Client: How does a binder cover an oily patch that is bordered by charged side chains and exposed backbone? That is the problem at this site on a YraN family protein from Acetobacter.

The target: MQRTSHLASRSERGRIAWQSGVNAESVAEQALLSHGWTILLRRARTPAGEIDLVALKDGRLSFIEVKKRQTHTLAVQSISERQRIRIMNGAELLLASHPQWDYDSVAFDVIVVDASNTARRIRDVFWQS

The starting nanobody: QVQLQESGGGLVQAGGSLRLSCAASGRTRSIMANGWFRKAPGKEREFVAAIRKKGGRTYYADSVKGRFAFSRDNAKNTVYLQMNSLKPEDTAVYYCVAAIFSIINVDDPSDYLYWGQGTQVTVSS

Backbone model:
């Protein structure tokens, strides 16, 4: 007996999101890949916390946080000092444990994924606030 | 881990010169920028100068422009601050700093992960 998934006990929005199987991190990863980035790590755990993505393109090594928003218009949001310290410590630990990575510069970027699953990268976020 | 060790501080008469050195050891490859901050008694830490690893671009606080020169010797993992025409107002503990990100707010102390222990500079009138 075959049954098509329908609106049931959970809200329609919740069921539709689960049915897509797509999350913001997957959208961000695919956007990076399609723009020529190499993904080095996903959901990298460190004693200082988790970093969503680490990626490399043209000598730029980027530590990336992925955020889901309704639109990209909130792209100028600052990161708290506590988050900056967490990210700096996590990045230092990952750099120390990956001496084989070949880079010319190190950056922290945010990828914002909107409700339409469109990704936008905001460069050098620490220094945009 | 990166260790930063300052040297070259001391007592000097107004109008004189000093050269500060900062030697980095440990995982120095992760350093993408170096800088100097200073703290005088009763004052908050003040930005003095910074230098980017890539391209070697330098930045100076307005109070030291034209008197101080920042340079880097990549082969020795050492940065220098040449301080000329010193004034009593330059009296402070000078801290060498390092950041792991290539682009930072150069005058924001919270953007520098590594700090030396400081070297005293005293300019007598």
């Amino acid at each position: 007996m075959q049954r098509t998934s329908h609106l049931a006990s959970r809200s329609e929005r919740g069921r539709i999101a689960w049915q897509s199987g797509v999350n913001a991190e997957s959208v961000a990863e695919q956007a990076l890949l399609s723009h020529g980035w190499t993904i080095l790590l996903r959901r990298a755990r460190t004693p200082a916390g988790e970093i969503d993505l680490v990626a490399l393109k043209d000598g730029r090594l980027s530590f990336i946080e992925v955020k889901k928003r309704q639109t990209h218009t909130l792209a100028v949001q600052s990161i708290s000092e506590r988050q900056r310290i967490r990210i700096m410590n996590g990045a230092e630990l990952l750099l120390a444990s990956h001496p084989q990575w070949d880079y010319d510069s190190v950056a922290f970027d945010v990828i914002v994924v909107d409700a339409s699953n469109t990704a936008r990268r905001i460069r050098d976020v620490f220094w945009q606030s | 881990q990166v260790q930063l060790q300052e040297s070259g501080g001391g007592l000097v008469q107004a109008g004189g010169s000093l050269r500060l050195s900062c030697a980095a050891s440990g995982r120095t490859r992760s350093i993408m920028a170096n800088g100097w901050f200073r703290k005088a008694p009763g004052k908050e830490r003040e930005f003095v100068a910074a230098i980017r690893k890539k391209g070697g671009r330098t930045y100076y606080a307005d109070s030291v422009k034209g008197r101080f020169a920042f340079s880097r010797d990549n082969a020795k993992n050492t940065v220098y601050l040449q301080m000329n025409s010193l004034k009593p107002e330059d009296t402070a503990v000078y801290y060498c700093v390092a950041a792991i990100f290539s682009i930072i707010n150069v005058d924001d102390p919270s953007d520098y992960l590594y700090w030396g222990q400081g070297t005293q500079v005293t300019v007598s009138s």

Consultant: It has to bury nonpolar surface while leaving polar groups with water or a partner. All structures and binding outcomes here come from a prediction model, not from measurement. Numbering runs sequentially along each chain, without an antibody scheme.

Client: The first round is L113G, in CDR3, where leucine rests against target E92. Is it a predicted improvement over the start?

Consultant: No, it's a large step backward. The variant gets no reliable placement, so its contacts are unknown. Glycine may both remove packing and loosen the loop.

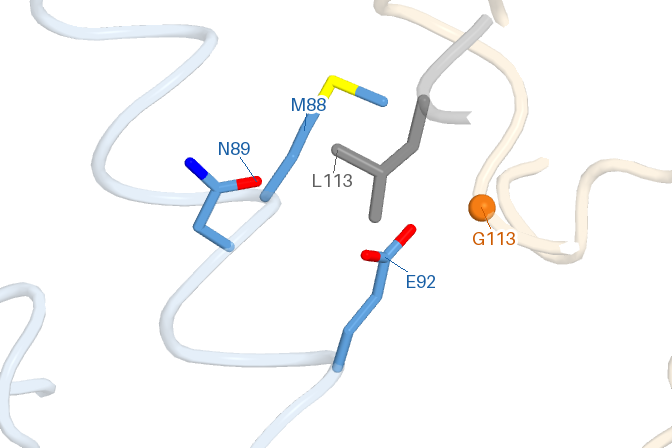
L113G beside target M88, N89 and E92, with the old side chain gray, the new one orange and target residues blue. Throughout, dashed lines are the polar contacts of just the one model drawn; the description keeps to bonds found in a majority of the models.

Client: In CDR1, R29 hydrogen-bonds to target W101's backbone and touches Y103. In CDR3, I103 contacts target D124 and W127. What's the verdict on R29K+I103S?

Consultant: Favorable: much stronger predicted binding, making this the current lead. K29 keeps arginine's contacts and adds a hydrogen bond to target P99's backbone. S103 gives up packing against W127 but retains its backbone hydrogen bond there and its D124 contact. Lysine may suit that loop's carbonyls, though neither swap can be credited separately.

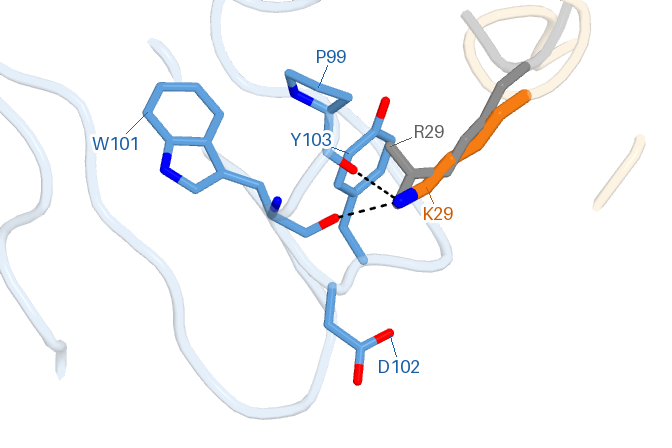
R29K near target P99, W101 and Y103.

Client: Binder S30 only grazes target L95 and Y103. Is S30T likely to strengthen binding?

Consultant: No, it's predicted to be neutral, and isn't kept. Threonine's extra methyl group offers more surface and the residue now meets L95, apparently for little gain.

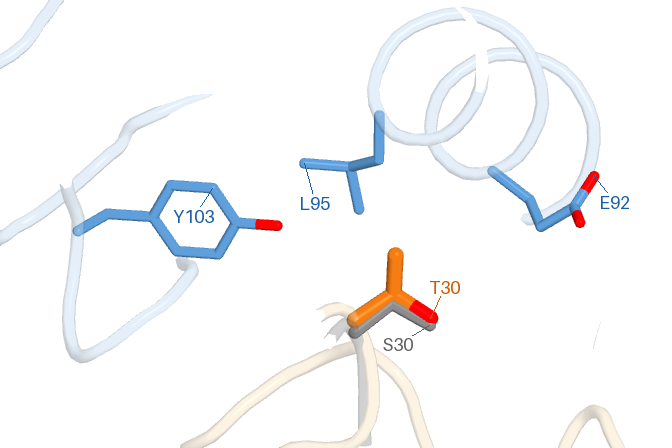
S30T near target E92, L95 and Y103.

Client: Binder S110 hydrogen-bonds to target R84. D111 forms a salt bridge with R84, and both touches and hydrogen-bonds to target W127. Should I expect S110A+D111I to leave binding intact, or change it?

Consultant: Expect a change, much for the worse. Those bonds vanish, both new residues merely brush target M88, and CDR1's contacts rearrange. The pair seems to surrender polar bonds without replacing them with packing.

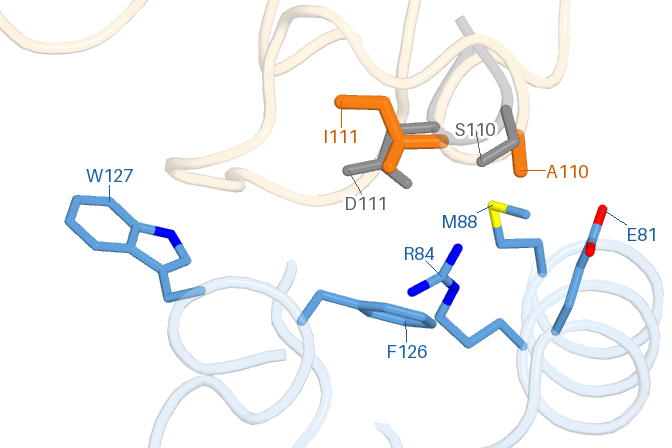
S110A+D111I near target E81, R84, M88 and W127.

Client: S30E replaces that serine at the fringe of target L95 and Y103. Is it a stronger binder than the current lead, or a weaker one?

Consultant: Neither; it's predicted to bind equivalently. Glutamate reaches L95 but sits near the like charge of target E92. Those effects may offset each other, or both may be small.

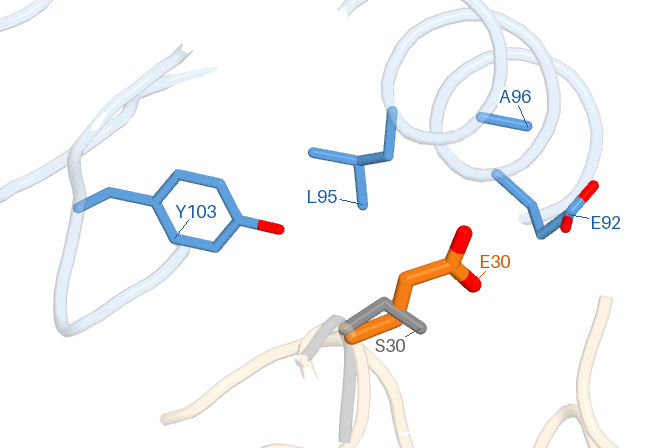
S30E near target E92, L95 and A96.

Client: Binder K29 bonds to the backbone of target P99 and W101, while binder N105 lies against target W127. Does K29N+N105P improve on the current lead?

Consultant: No, it's a large predicted setback. N29 hardly reaches target Y103, and P105 has no lasting contact. Asparagine may be too short for lysine's hydrogen bonds, but this round can't separate the swaps.

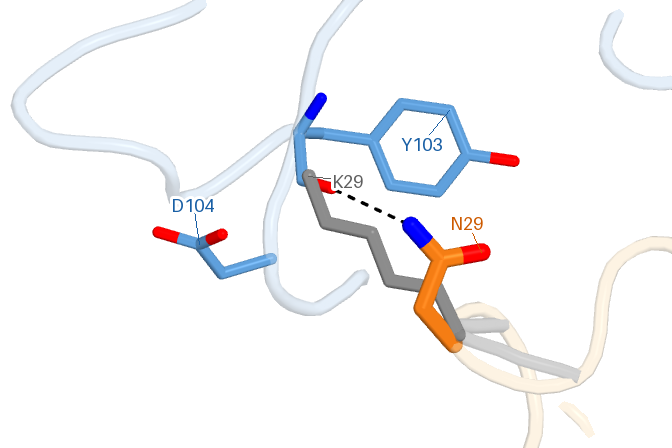
K29N near target Y103 and D104, with the old binder overlaid on the new pose.

Client: Binder M32 nestles against target Y103, S105 and V106, and D111 holds target R84 and W127. What's the verdict on M32Y+D111V?

Consultant: Unfavorable: far weaker modelled binding. Y32 finds no stable contact, V111 only skims target M88, and K29 loses its bond to target P99. A rigid ring may fit poorly where methionine bends, and valine cannot replace aspartate's bonds. Either could be responsible.

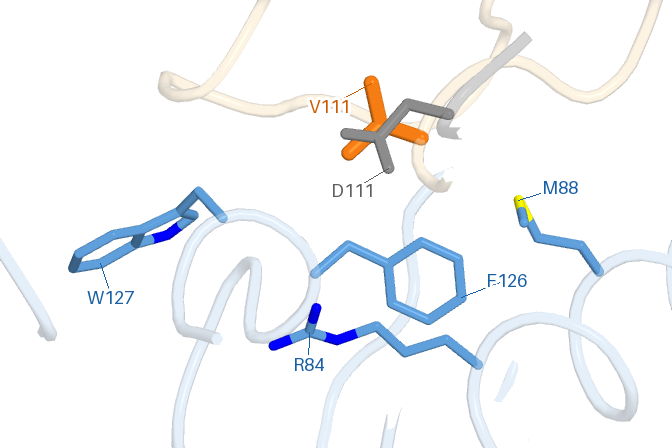
D111V near target R84, M88 and W127.

Client: Binder R27 leans on target A96, and D111 again starts with R84 and W127. Would R27V+D111L leave binding intact?

Consultant: It's predicted to change greatly, for the worse. V27 still meets A96 and L111 meets W127, but aspartate's polar bonds go, and binder residues 102 to 104 each lose a contact. That suggests CDR3 sits less snugly.

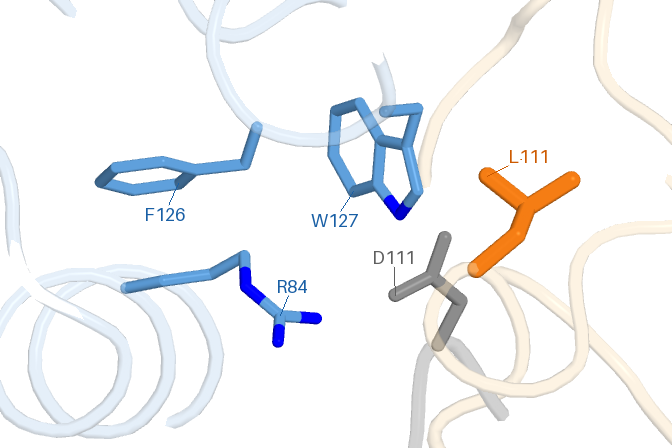
D111L near target R84, F126 and W127.

Client: S30T+D111M replaces the serine near target L95 and the aspartate bonded to target R84 and W127. Stronger than the current lead, or weaker?

Consultant: A stronger binder in the prediction, so both swaps carry forward. T30 contacts L95, and M111 lies against target R84 and F126. Since S30T alone is neutral, methionine probably supplies the gain. Its flexible, unbranched chain may settle where isoleucine, valine and leucine cannot, although each of those comes with a different second swap.

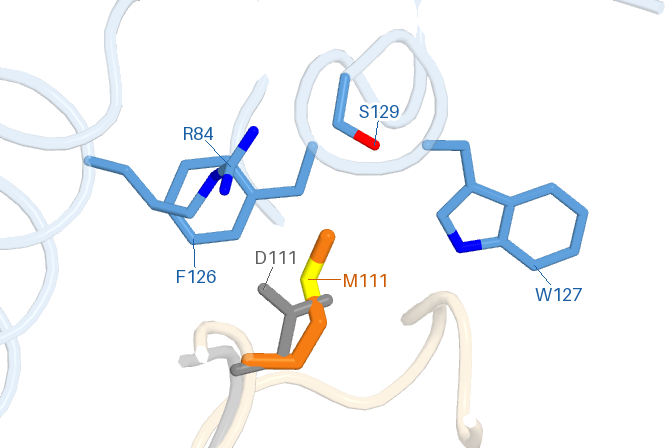
D111M near target R84, F126 and W127.

Client: Binder I100 sits against the target helix at M88, A91, E92 and L95, and K29 bonds to target P99 and W101. Is K29L+I100V an improvement?

Consultant: No, predicted binding falls steeply, and there is no trustworthy pose to inspect. Leucine cannot make lysine's side-chain hydrogen bonds and valine offers less surface, so both may contribute.

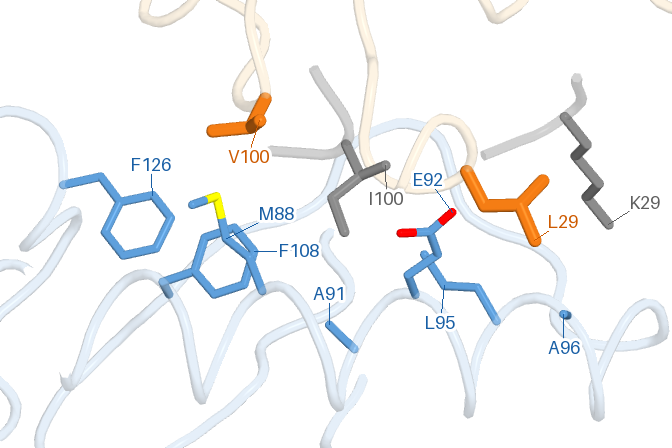
K29L+I100V with target M88, A91, E92 and L95.

Client: In the current lead, N105 hydrogen-bonds to target S129. What's the verdict on N105P alone?

Consultant: Favorable: stronger computed binding, and it joins the current lead. P105 rests against target W127. Proline suits aromatic faces and may also stiffen CDR3. This casts suspicion on K29N in the earlier pair, though the surrounding sequence now differs.

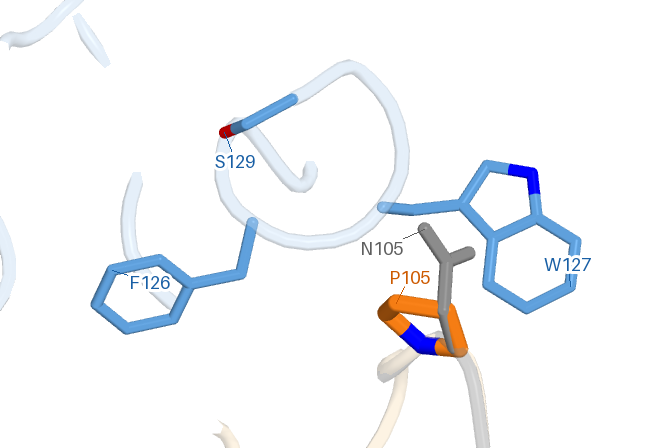
N105P near target F126, W127 and S129.

Client: Binder F101 sits among target F63, M88, A91, V106, A107, F108 and F126. Is F101M likely to strengthen binding?

Consultant: No, it's expected to weaken it. Methionine keeps only the strand residues V106, A107 and F108. It probably lacks the breadth to fill this aromatic pocket.

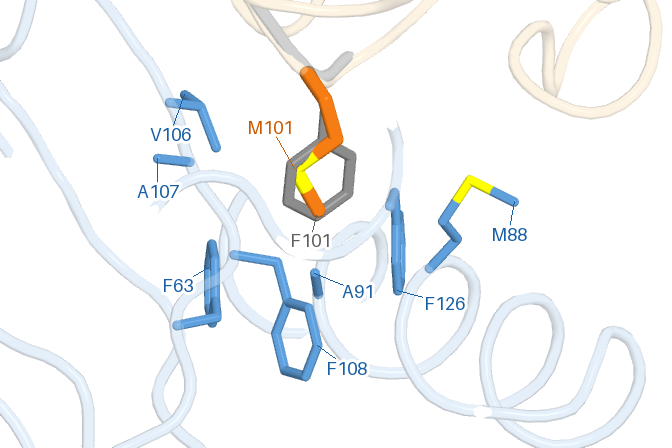
F101M amid target F63, M88, V106, F108 and F126.

Client: And F101G, replacing the same ring in that pocket? Should I expect binding to hold or change?

Consultant: Expect it to change for the worse. Glycine scarcely meets target V106 and F108. Neighbouring I100 picks up target M88 and F108, apparently without making up for the ring.

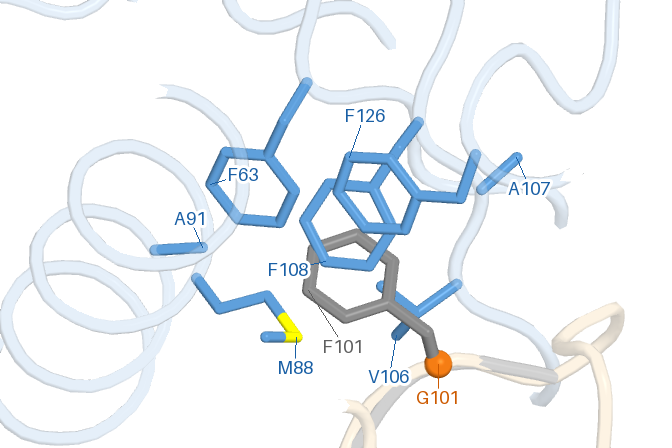
F101G amid target F63, M88, V106, F108 and F126.

Client: K29 bonds to the target loop at P99 and W101, and I100 now contacts target A91, E92 and L95. Is K29I+I100E stronger or weaker than the current lead?

Consultant: Far weaker, as modelled, and the binder sits differently. I29 takes over the helix patch, while E100 ends up loosely beside target D104 and S105. Plausibly, removing the loop's hydrogen-bond donor and putting a charge on an oily patch near E92 undermine the original arrangement.

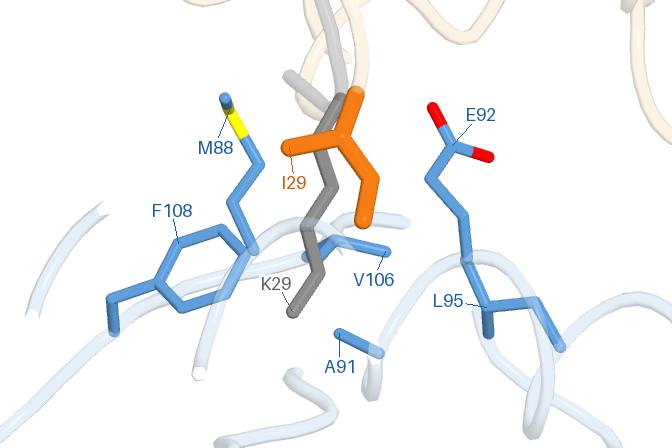
K29I near target M88, A91, L95 and F108, with the old binder overlaid on the new pose.

Client: K54, in CDR2, forms a salt bridge with target D104, while binder I104 lightly brushes target F126 and W127. Is K54H+I104L an improvement?

Consultant: No, it's a predicted step backward. H54 still touches D104 but bonds to its backbone, and L104 only grazes W127. Losing the salt bridge to a mostly neutral histidine is a plausible cause, though the swaps aren't separated.

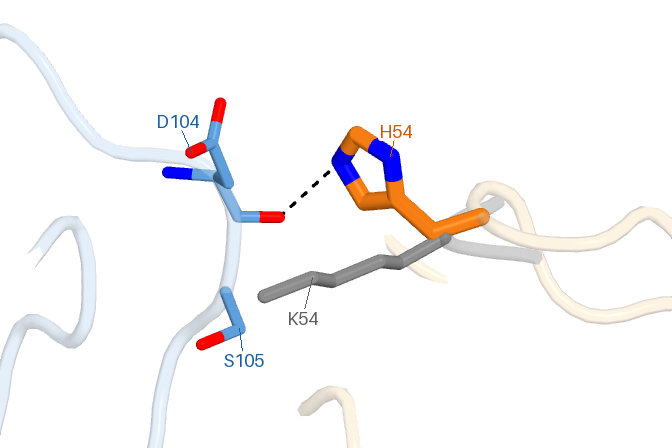
K54H near target D104 and S105.

Client: Which design comes out best overall?

Consultant: The one carrying R29K+S30T+I103S+N105P+D111M. It is predicted to bind far better than the start, with a confidently modelled interface.

Its sequence: QVQLQESGGGLVQAGGSLRLSCAASGRTKTIMANGWFRKAPGKEREFVAAIRKKGGRTYYADSVKGRFAFSRDNAKNTVYLQMNSLKPEDTAVYYCVAAIFSSIPVDDPSMYLYWGQGTQVTVSS

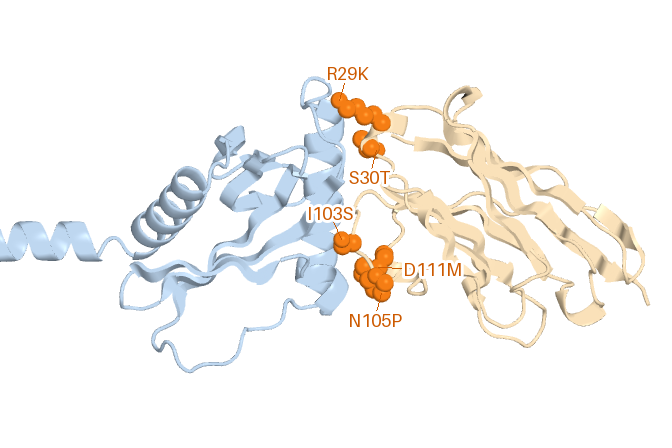
The final complex, with the target pale blue, the binder pale orange and side chains that differ from the start as orange spheres.

Client: So what does this target want from a binder?

Consultant: The predictions favor a nonpolar CDR3 core: an aromatic ring at 101 for the pocket, with I100 and L113 against the target helix. Beside these, they favor flexible methionine at 111 by target F126 and proline at 105 against target W127.

Polar contacts surround that core. K29 reaches the backbone of target P99 and W101, and K54 pairs with target D104. Binder S102 and Y114 hydrogen-bond to target V106 and E92 respectively, though no swap tests them. Position 30 tolerates serine, threonine or glutamate.

The predictions disfavor shrinking F101 or L113. Less certainly, because the evidence comes from paired swaps, they also disfavor branched side chains at 111, tyrosine at 32, a smaller or acidic residue at 100, and losing the positive charge at 29 or 54.